Fitting a nanobody to a bacterial nucleotidyltransferase domain

A surface that mixes greasy side chains with charged ones poses a chemical problem. Covering nonpolar groups is favorable, but stripping water from a charge or a backbone amide is costly unless the binder supplies a new partner. Our site presents this mixture across helices, strands and loops of a bacterial polymerase beta nucleotidyltransferase domain-containing protein.

The target sequence: MERIYEEIAKIGRRNRVQKIVLFGSRARNTNHEKSDIDIAVYGCDDFEQFQHEVEEQTWTLLQYDIIDMEQDGISEELKQEIKKDGVILYEKI

The starting nanobody (VHH): QVQLQESGGGLVQAGGSLRLSCAASGSSVSDMLSTWYRQAPGKQREWVATMISEETTNYASSVEGRFTLSRDNAKNTVYLQMNSLKPEDTAVYYCNLLSLGGSYWGQGTQVTVSS

A model of the two together, with the target as the first chain:
């Protein structure tokens, strides 16, 4: 399946999250084939369920690094990276 | 390697319509997440619309009901149909195509809506 980002967006929609943003090397075009998929999720009430669905229902051998942006202690560096380089996969209005 | 060519921008009167095109080569648009953004002078880049699938397209509230995102796989092209244009829609519009292999941006196409 070559539509991994489409599947992530569908998972976000049915989990009623507010937004999902790709960041990291894949968003910057500095990735290699085995780079992780780094995503930030906003407005996610049940992060563990969201994470489980992304990791179990998307058909890839790549590793995910999924950040719950609602948690305390998110660094300002990460917030600025996402603002600068982030690519929106899903946004609820 | 994926290449994008955006077109279809221009000057239009308020209430008018334009169709923007994002033509791709080097990979199929059907395998990619397609997103339009826009940026007005002095403002942050604003998300406009994302095609999650042919059945599911999300729009920013400011354009919902007026803009339609579509895809023609035979021409390997994504379209943004913009109807009922307002001066507030004036911006440079950017197409982004995303796959696991990379994130690809066009150079932008200017849309100017006069009153």

Numbering runs sequentially along each chain and follows no antibody scheme. All structures and binding effects here are computed, and nothing has been measured. Each variant makes one or more swaps in the template, the best nanobody so far, and is compared with it.

Q: What happens if we combine Thr57→Ile and Asn58→Thr in the nanobody's CDR2 loop with Gly102→Ala in CDR3?

A: The variant ranks worse. In the template, Asn58 hydrogen bonds to the backbone of target Glu91, Gly102 grazes target Arg26 and Asn29, and Thr57 has no lasting contact. The variant cannot be placed reliably on the target, and no single swap can be blamed.

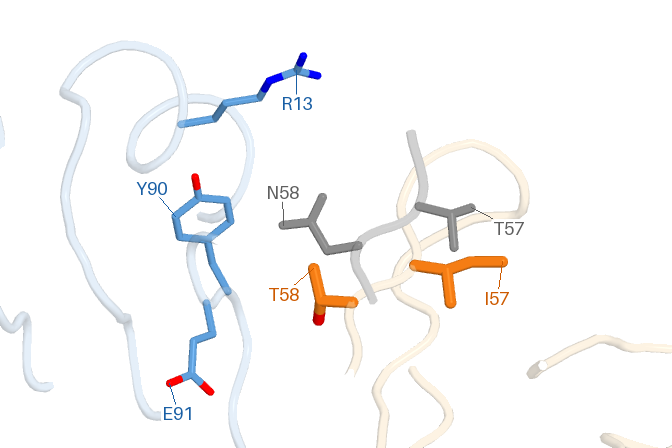
Asn58→Thr and Thr57→Ile near target Arg13, Tyr90 and Glu91, with old side chains gray, new ones orange and target residues blue. Each close-up shows one of several predicted models, with close polar atoms joined by dashes; the text counts only contacts that most of the models share.

Q: What does Met32→Arg do in CDR1?

A: The ranking hardly moves, so the template stays. Met32 has no consistent partner, whereas Arg32 forms a salt bridge with target Glu2, and binder Leu33 gains contact with target Tyr5. The cost of desolvating the charges may offset their attraction here.

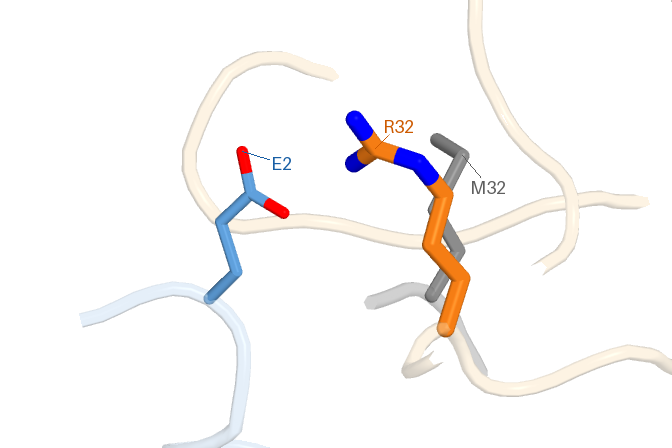
Met32→Arg beside target Glu2.

Q: Suppose CDR1 takes a negative charge, through Ser30→Asp?

A: This variant ranks about the same and is set aside. Neither serine nor aspartate holds a contact with the target, so the charge probably stays in water. Binder Asn58 picks up packing against target Ile93, to no evident benefit.

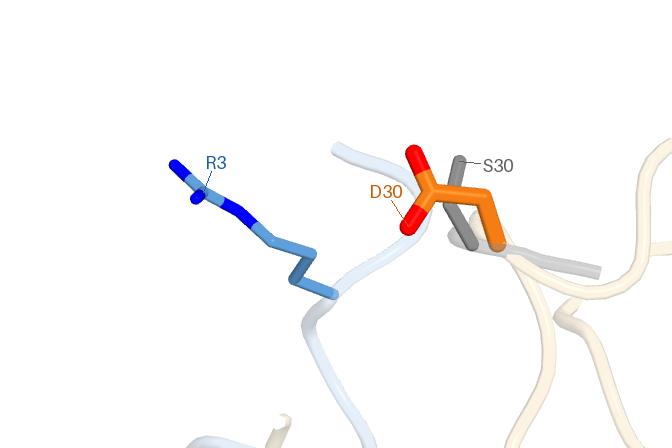
Ser30→Asp, shown with target Arg3.

Q: How does Ser103→Val fare in CDR3?

A: The modelled interface improves, and this becomes the template. Ser103 rests against target Ala27 and makes a backbone hydrogen bond to target Asn29. Valine keeps both and adds packing against target Asn29 and Val87. Its branched, nonpolar side chain plausibly covers this patch better than a small hydroxyl group does.

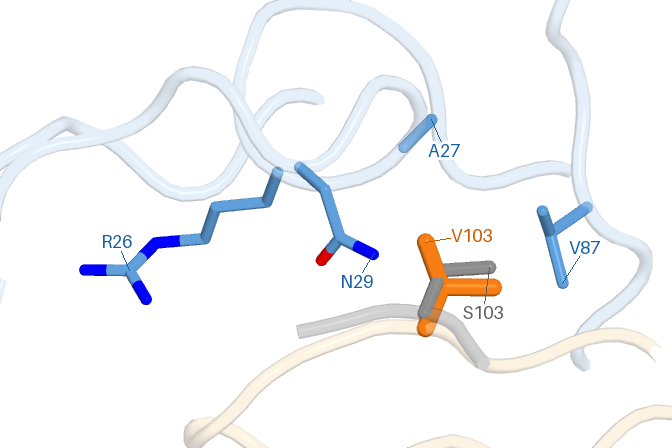
Ser103→Val among target Arg26, Ala27, Asn29 and Val87.

Q: What about three adjacent CDR1 swaps, Met32→Arg, Leu33→Ile and Ser34→Met?

A: Together they give a better predicted binder, and all three carry forward. Arg32, replacing an unengaged methionine, forms a salt bridge with target Glu2 and a hydrogen bond to its backbone. Where Leu33 meets only target Leu89, Ile33 also reaches target Tyr5 and Glu6, with a backbone hydrogen bond to the latter. Position 34 has no regular target partner before or after.

CDR3 shifts its contacts too: Leu98 trades target Leu22 for Leu89, Leu100 loses a backbone hydrogen bond to target Arg26, and Val103 stops packing against target Asn29. The broader hold on the target's first helix probably outweighs these losses, though the credit belongs to the group.

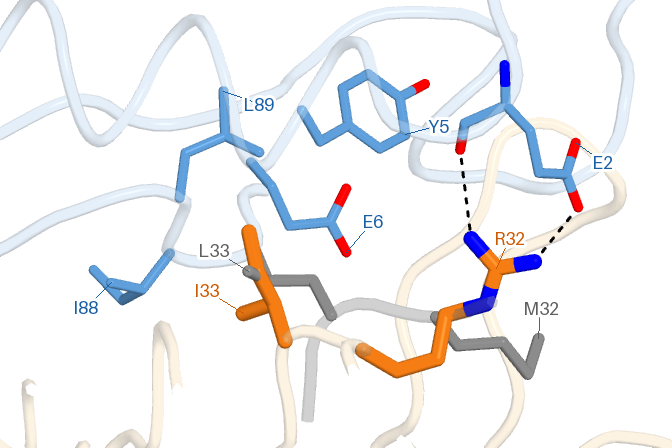
Leu33→Ile and Met32→Arg with target Glu2, Tyr5, Glu6 and Leu89.

Q: What follows from exchanging one positive side chain for another, Arg32→Lys?

A: The variant ranks far worse. Lysine only brushes target Glu2, losing arginine's salt bridge and hydrogen bond, and binder Ile33 lets go of target Glu6. Arginine's longer reach and multiple hydrogen bond donors may support this arrangement of the loop in a way that charge alone cannot.

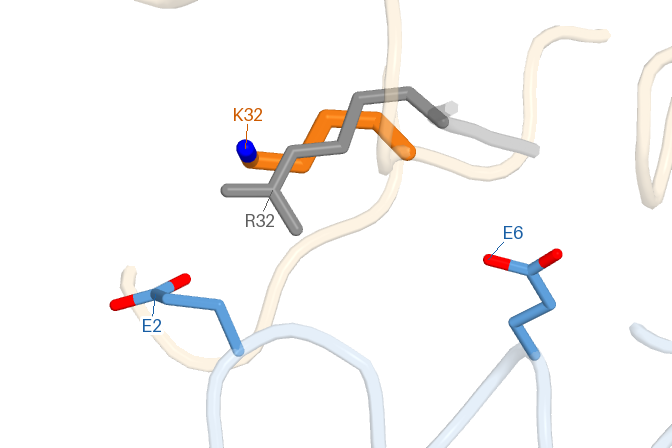
Arg32→Lys near target Glu2 and Glu6.

Q: And at the neighboring position, Ile33→Glu?

A: The modelled interface deteriorates sharply. Isoleucine lies against target Tyr5, Glu6 and Leu89, while the glutamate variant finds no dependable binding position. A likely reason is that a carboxylate would have to shed water beside nonpolar groups while approaching another negative charge.

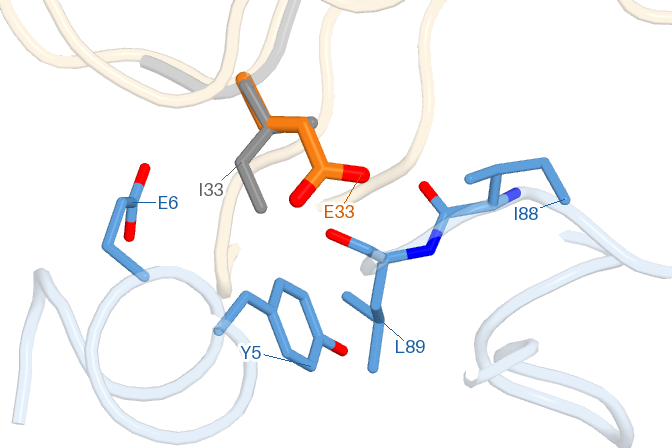
Ile33→Glu overlaid on the template's pose, with target Tyr5, Glu6, Ile88 and Leu89.

Q: How does an aromatic ring do in CDR3, with Leu98→Phe?

A: It makes a much poorer predicted binder. Phenylalanine retains leucine's contacts with target Tyr5, Val87 and Leu89 and adds target Leu22. Binder Tyr37 also gains target Val87, and Leu100 regains its bond to target Arg26. These gains do not explain the result, although the rigid ring may crowd the site.

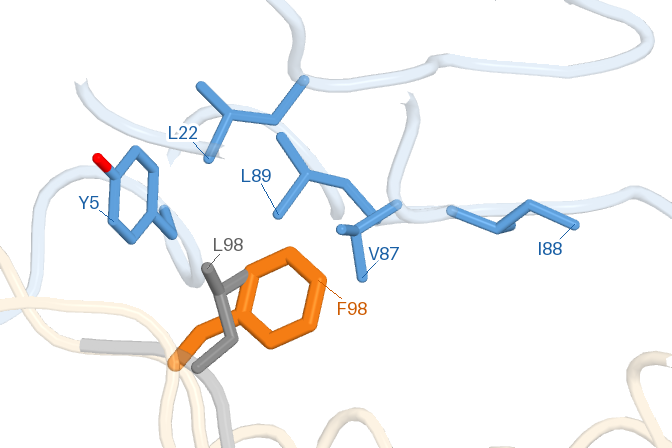
Leu98→Phe among target Tyr5, Leu22, Val87 and Leu89.

Q: What if Ile33→Glu comes with Thr50→Phe and Thr56→Tyr in CDR2?

A: This ranks far below the template, and its placement is uncertain. The swaps replace Ile33's nonpolar contact surface, Thr50's glancing contact with target Ile88, and Thr56's hydrogen bond to target Arg13. Since Glu33 alone causes a large drop, we learn little about the two rings.

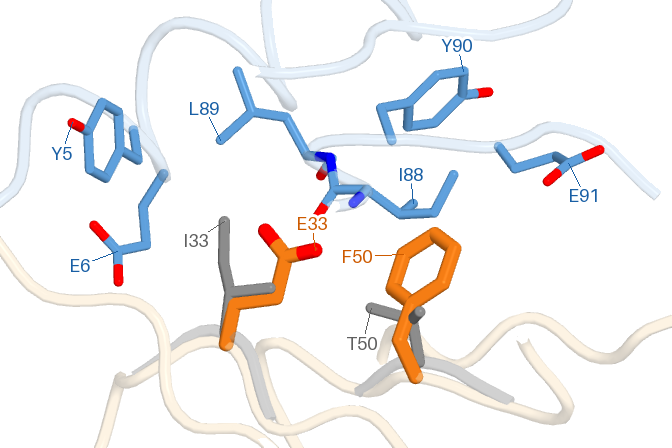
Ile33→Glu and Thr50→Phe overlaid on the template's pose, near target Tyr5, Glu6 and Ile88 through Glu91.

Q: What comes of pairing Leu98→Ile with Ser99→Thr?

A: The pair ranks better and enters the template. Ile98 meets target Tyr5, Val87 and Leu89 just as leucine does, and Thr99, like serine, only skims target Tyr5. Unchanged partners offer no explanation. Both new residues branch at the beta carbon, which might steady the loop, but neither is tested alone.

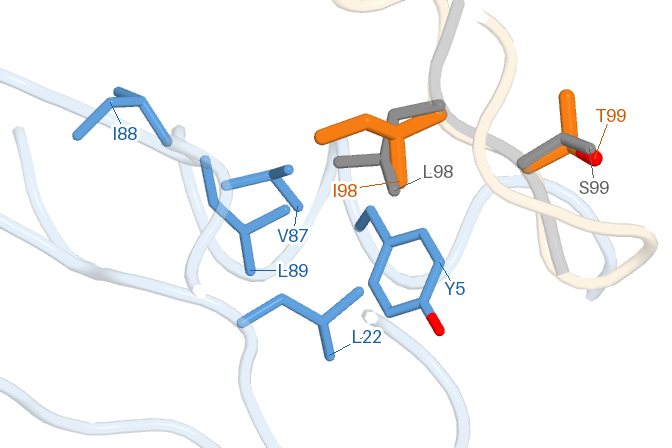
Leu98→Ile and Ser99→Thr with target Tyr5, Leu22, Val87 and Leu89.

Q: Where do two leucines, Arg32→Leu and Tyr59→Leu, leave us?

A: With a far poorer predicted binder. In this template Arg32 pairs with target Glu2 and lies against target Arg3 despite their like charges. Leu32 scarcely reaches Glu2, and binder Ile33 loses its backbone bond to target Glu6. Position 59 grazes target Ile93 either way. Losing arginine is the likelier cause, given the lysine result, though Leu59 may contribute.

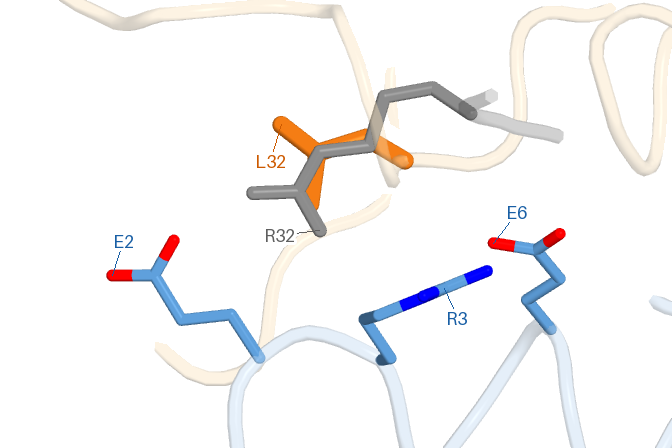
Arg32→Leu beside target Glu2, Arg3 and Glu6.

Q: Does Ser30→Gln alter the picture?

A: The ranking is essentially level, and serine stays. Binder residue 30 now hydrogen bonds to target Arg3, but through its backbone, which glutamine supplies equally well. That probably explains the indifference to the side chain.

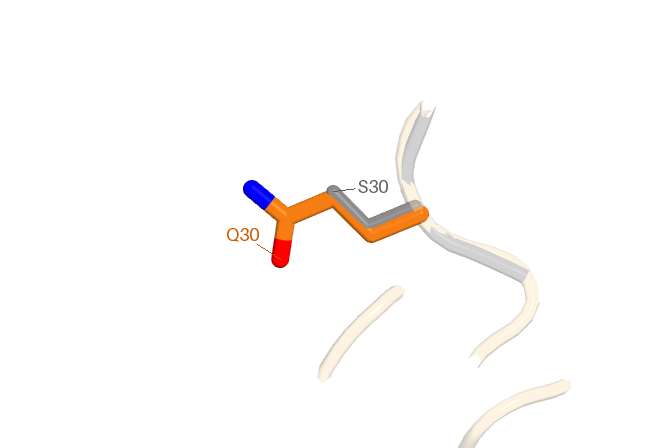
Ser30→Gln, with no target residue near enough to draw.

Q: What is the effect of shortening a polar CDR2 side chain, Asn58→Ser?

A: The modelled interface improves greatly, giving a new template. Both residues pack against target Glu91 and hydrogen bond to its backbone. Elsewhere, binder Tyr37 and Ile52 lose packing against target Ile88 and Tyr90, respectively. The contacts do not account for so large a gain; perhaps serine makes the same bond with less strain.

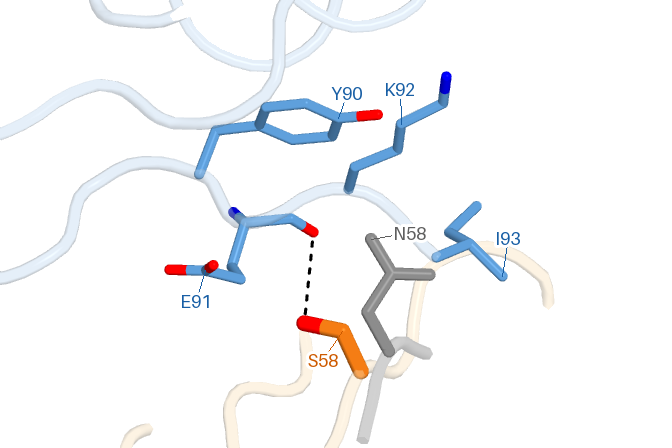
Asn58→Ser along target Tyr90, Glu91, Lys92 and Ile93.

Q: How does CDR3 respond to Thr99→Tyr?

A: The variant ranks much worse. Either residue makes only slight contact with target Tyr5, and the changes appear in CDR1. Binder Ser30 and Asp31 lose their backbone bonds to target Arg3, Asp31 forms a salt bridge with it instead, and Arg32 meets target Met1. The bulky ring may act indirectly by disturbing that loop.

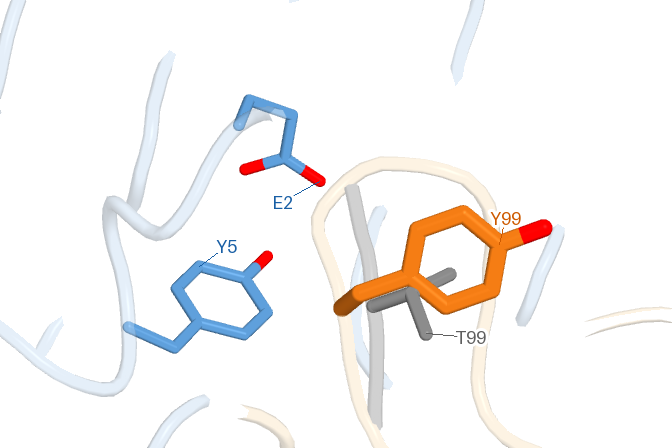
Thr99→Tyr near target Glu2 and Tyr5.

Q: What do Ile33→Leu, Leu100→Tyr and Gly102→Met do together?

A: The modelled interface deteriorates severely, leaving no trustworthy arrangement of the complex. In the template, Ile33 covers target Tyr5, Glu6 and Leu89, Leu100 sits against target Ile4 and Tyr5, and Gly102 just reaches target Asn29. Two larger CDR3 residues may not fit, but the three effects cannot be separated.

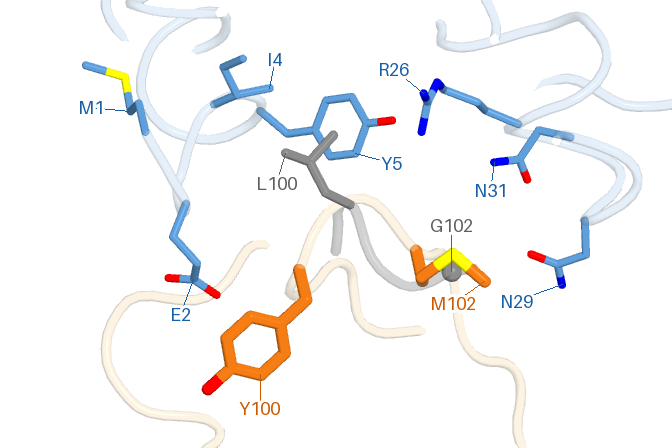
Leu100→Tyr and Gly102→Met overlaid on the template's pose, with target Ile4, Tyr5, Arg26 and Asn29.

Q: How about Ser58→Thr, Ile98→Leu and Val103→Pro?

A: This combination is a poorer predicted binder. Thr58 still touches target Glu91 but lacks serine's hydrogen bond to its backbone. Leu98 keeps isoleucine's partners, and Pro103 keeps valine's while adding packing against target Asn29. Binder Trp105 loses target Val87. The missing hydrogen bond is a plausible cause, though it is not isolated.

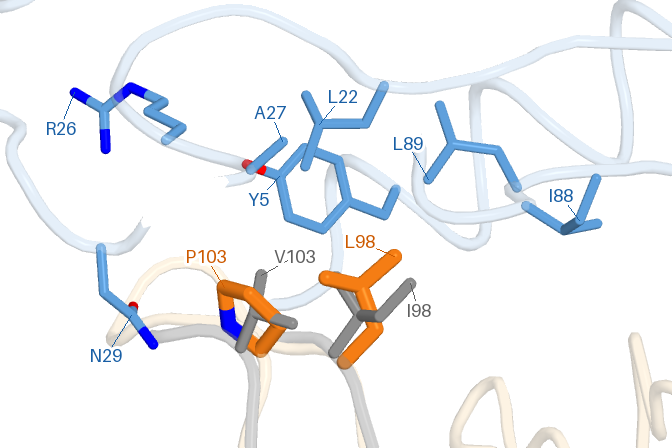
Ile98→Leu and Val103→Pro with target Tyr5, Ala27, Asn29 and Leu89.

Q: What happens when a nonpolar CDR2 residue turns polar, as in Ile52→Asn?

A: The variant ranks about level, and the template is kept. Ile52 rests on target Ala9, while Asn52 has no stable partner, and binder Ile33 loses its backbone bond to target Glu6. New packing may compensate: binder Tyr37, Ser53 and Glu54 meet target Ile88, Glu6 and Lys10, respectively.

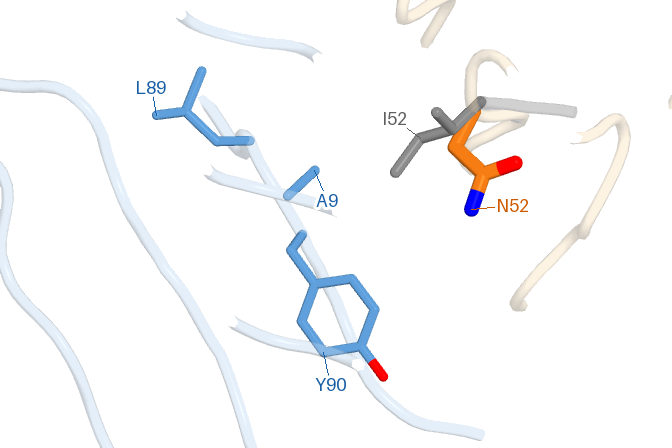
Ile52→Asn near target Ala9, Leu89 and Tyr90.

Q: What does Gly102→Leu do by itself?

A: It ranks far worse. Glycine makes only fleeting contact with target Asn29, yet with leucine the complex cannot be modelled with confidence. The loop may need glycine's small size or its unusual backbone angles, which would also fit the combinations containing Ala102 and Met102.

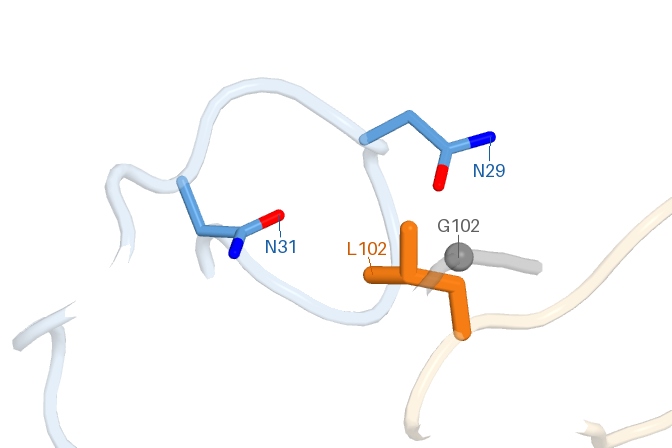
Gly102→Leu overlaid on the template's pose, beside target Asn29 and Asn31.

Q: What if two isoleucines become their isomers, Ile33→Leu and Ile98→Leu?

A: The modelled interface deteriorates. Leu33 retains isoleucine's contacts, while Leu98 exchanges target Val87 for Leu22. Binder Val103 and Trp105 also lose target Val87, and Ser58 no longer packs against target Glu91. Uncovering Val87 may outweigh the packing regained by binder Tyr37 and Ile52, though either swap could be responsible.

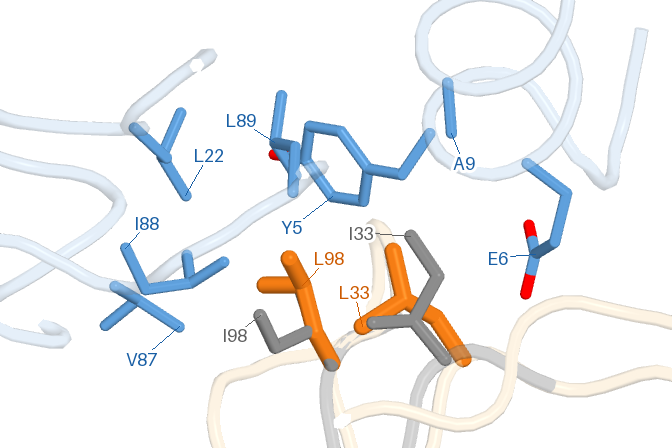
Ile98→Leu and Ile33→Leu among target Tyr5, Glu6, Leu22, Val87 and Leu89.

The best design overall is the template carrying Met32→Arg, Leu33→Ile, Ser34→Met, Asn58→Ser, Leu98→Ile, Ser99→Thr and Ser103→Val. It ranks far better than the starting nanobody, and its interface is predicted with confidence.

Its sequence: QVQLQESGGGLVQAGGSLRLSCAASGSSVSDRIMTWYRQAPGKQREWVATMISEETTSYASSVEGRFTLSRDNAKNTVYLQMNSLKPEDTAVYYCNLITLGGVYWGQGTQVTVSS

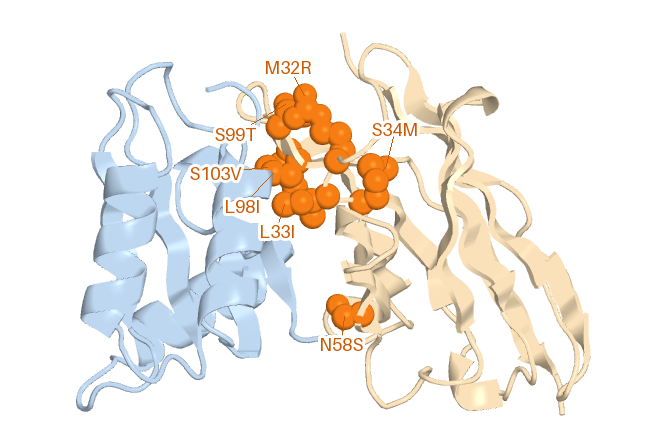
The whole final complex, with the target pale blue, the binder pale orange and side chains that differ from the start as orange spheres.

The predictions favor a binder with a center of medium-sized aliphatic side chains. Binder Ile33, Ile98 and Leu100 gather around target Tyr5, the two isoleucines also cover target Leu89, and Val103 spans target Ala27 and Val87. Beta-branched residues appear to suit positions 33, 98, 99 and 103, although only Val103 shows a gain as a single swap.

Around that center, the models prefer particular polar partners. With Ile33 beside it, binder position 32 calls for arginine, which ends up paired with target Glu2 and Glu6. Position 58 does best with serine, bonded to the backbone of target Glu91. Framework Tyr37 and Arg45 bond to the target backbone at Ile88 and Gly86, Trp47 and Trp105 add packing, and CDR2 Glu55 pairs with target Arg13, though no swap tests these residues. Binder positions 30 and 52 tolerate the replacements tried.

The predictions argue against lysine or leucine at binder position 32, a negative charge at 33, aromatic bulk at 98 or 99, and replacing Gly102. On this target, they appear to reward side chains whose shape and chemistry fit the site more than side chains that simply touch more of it.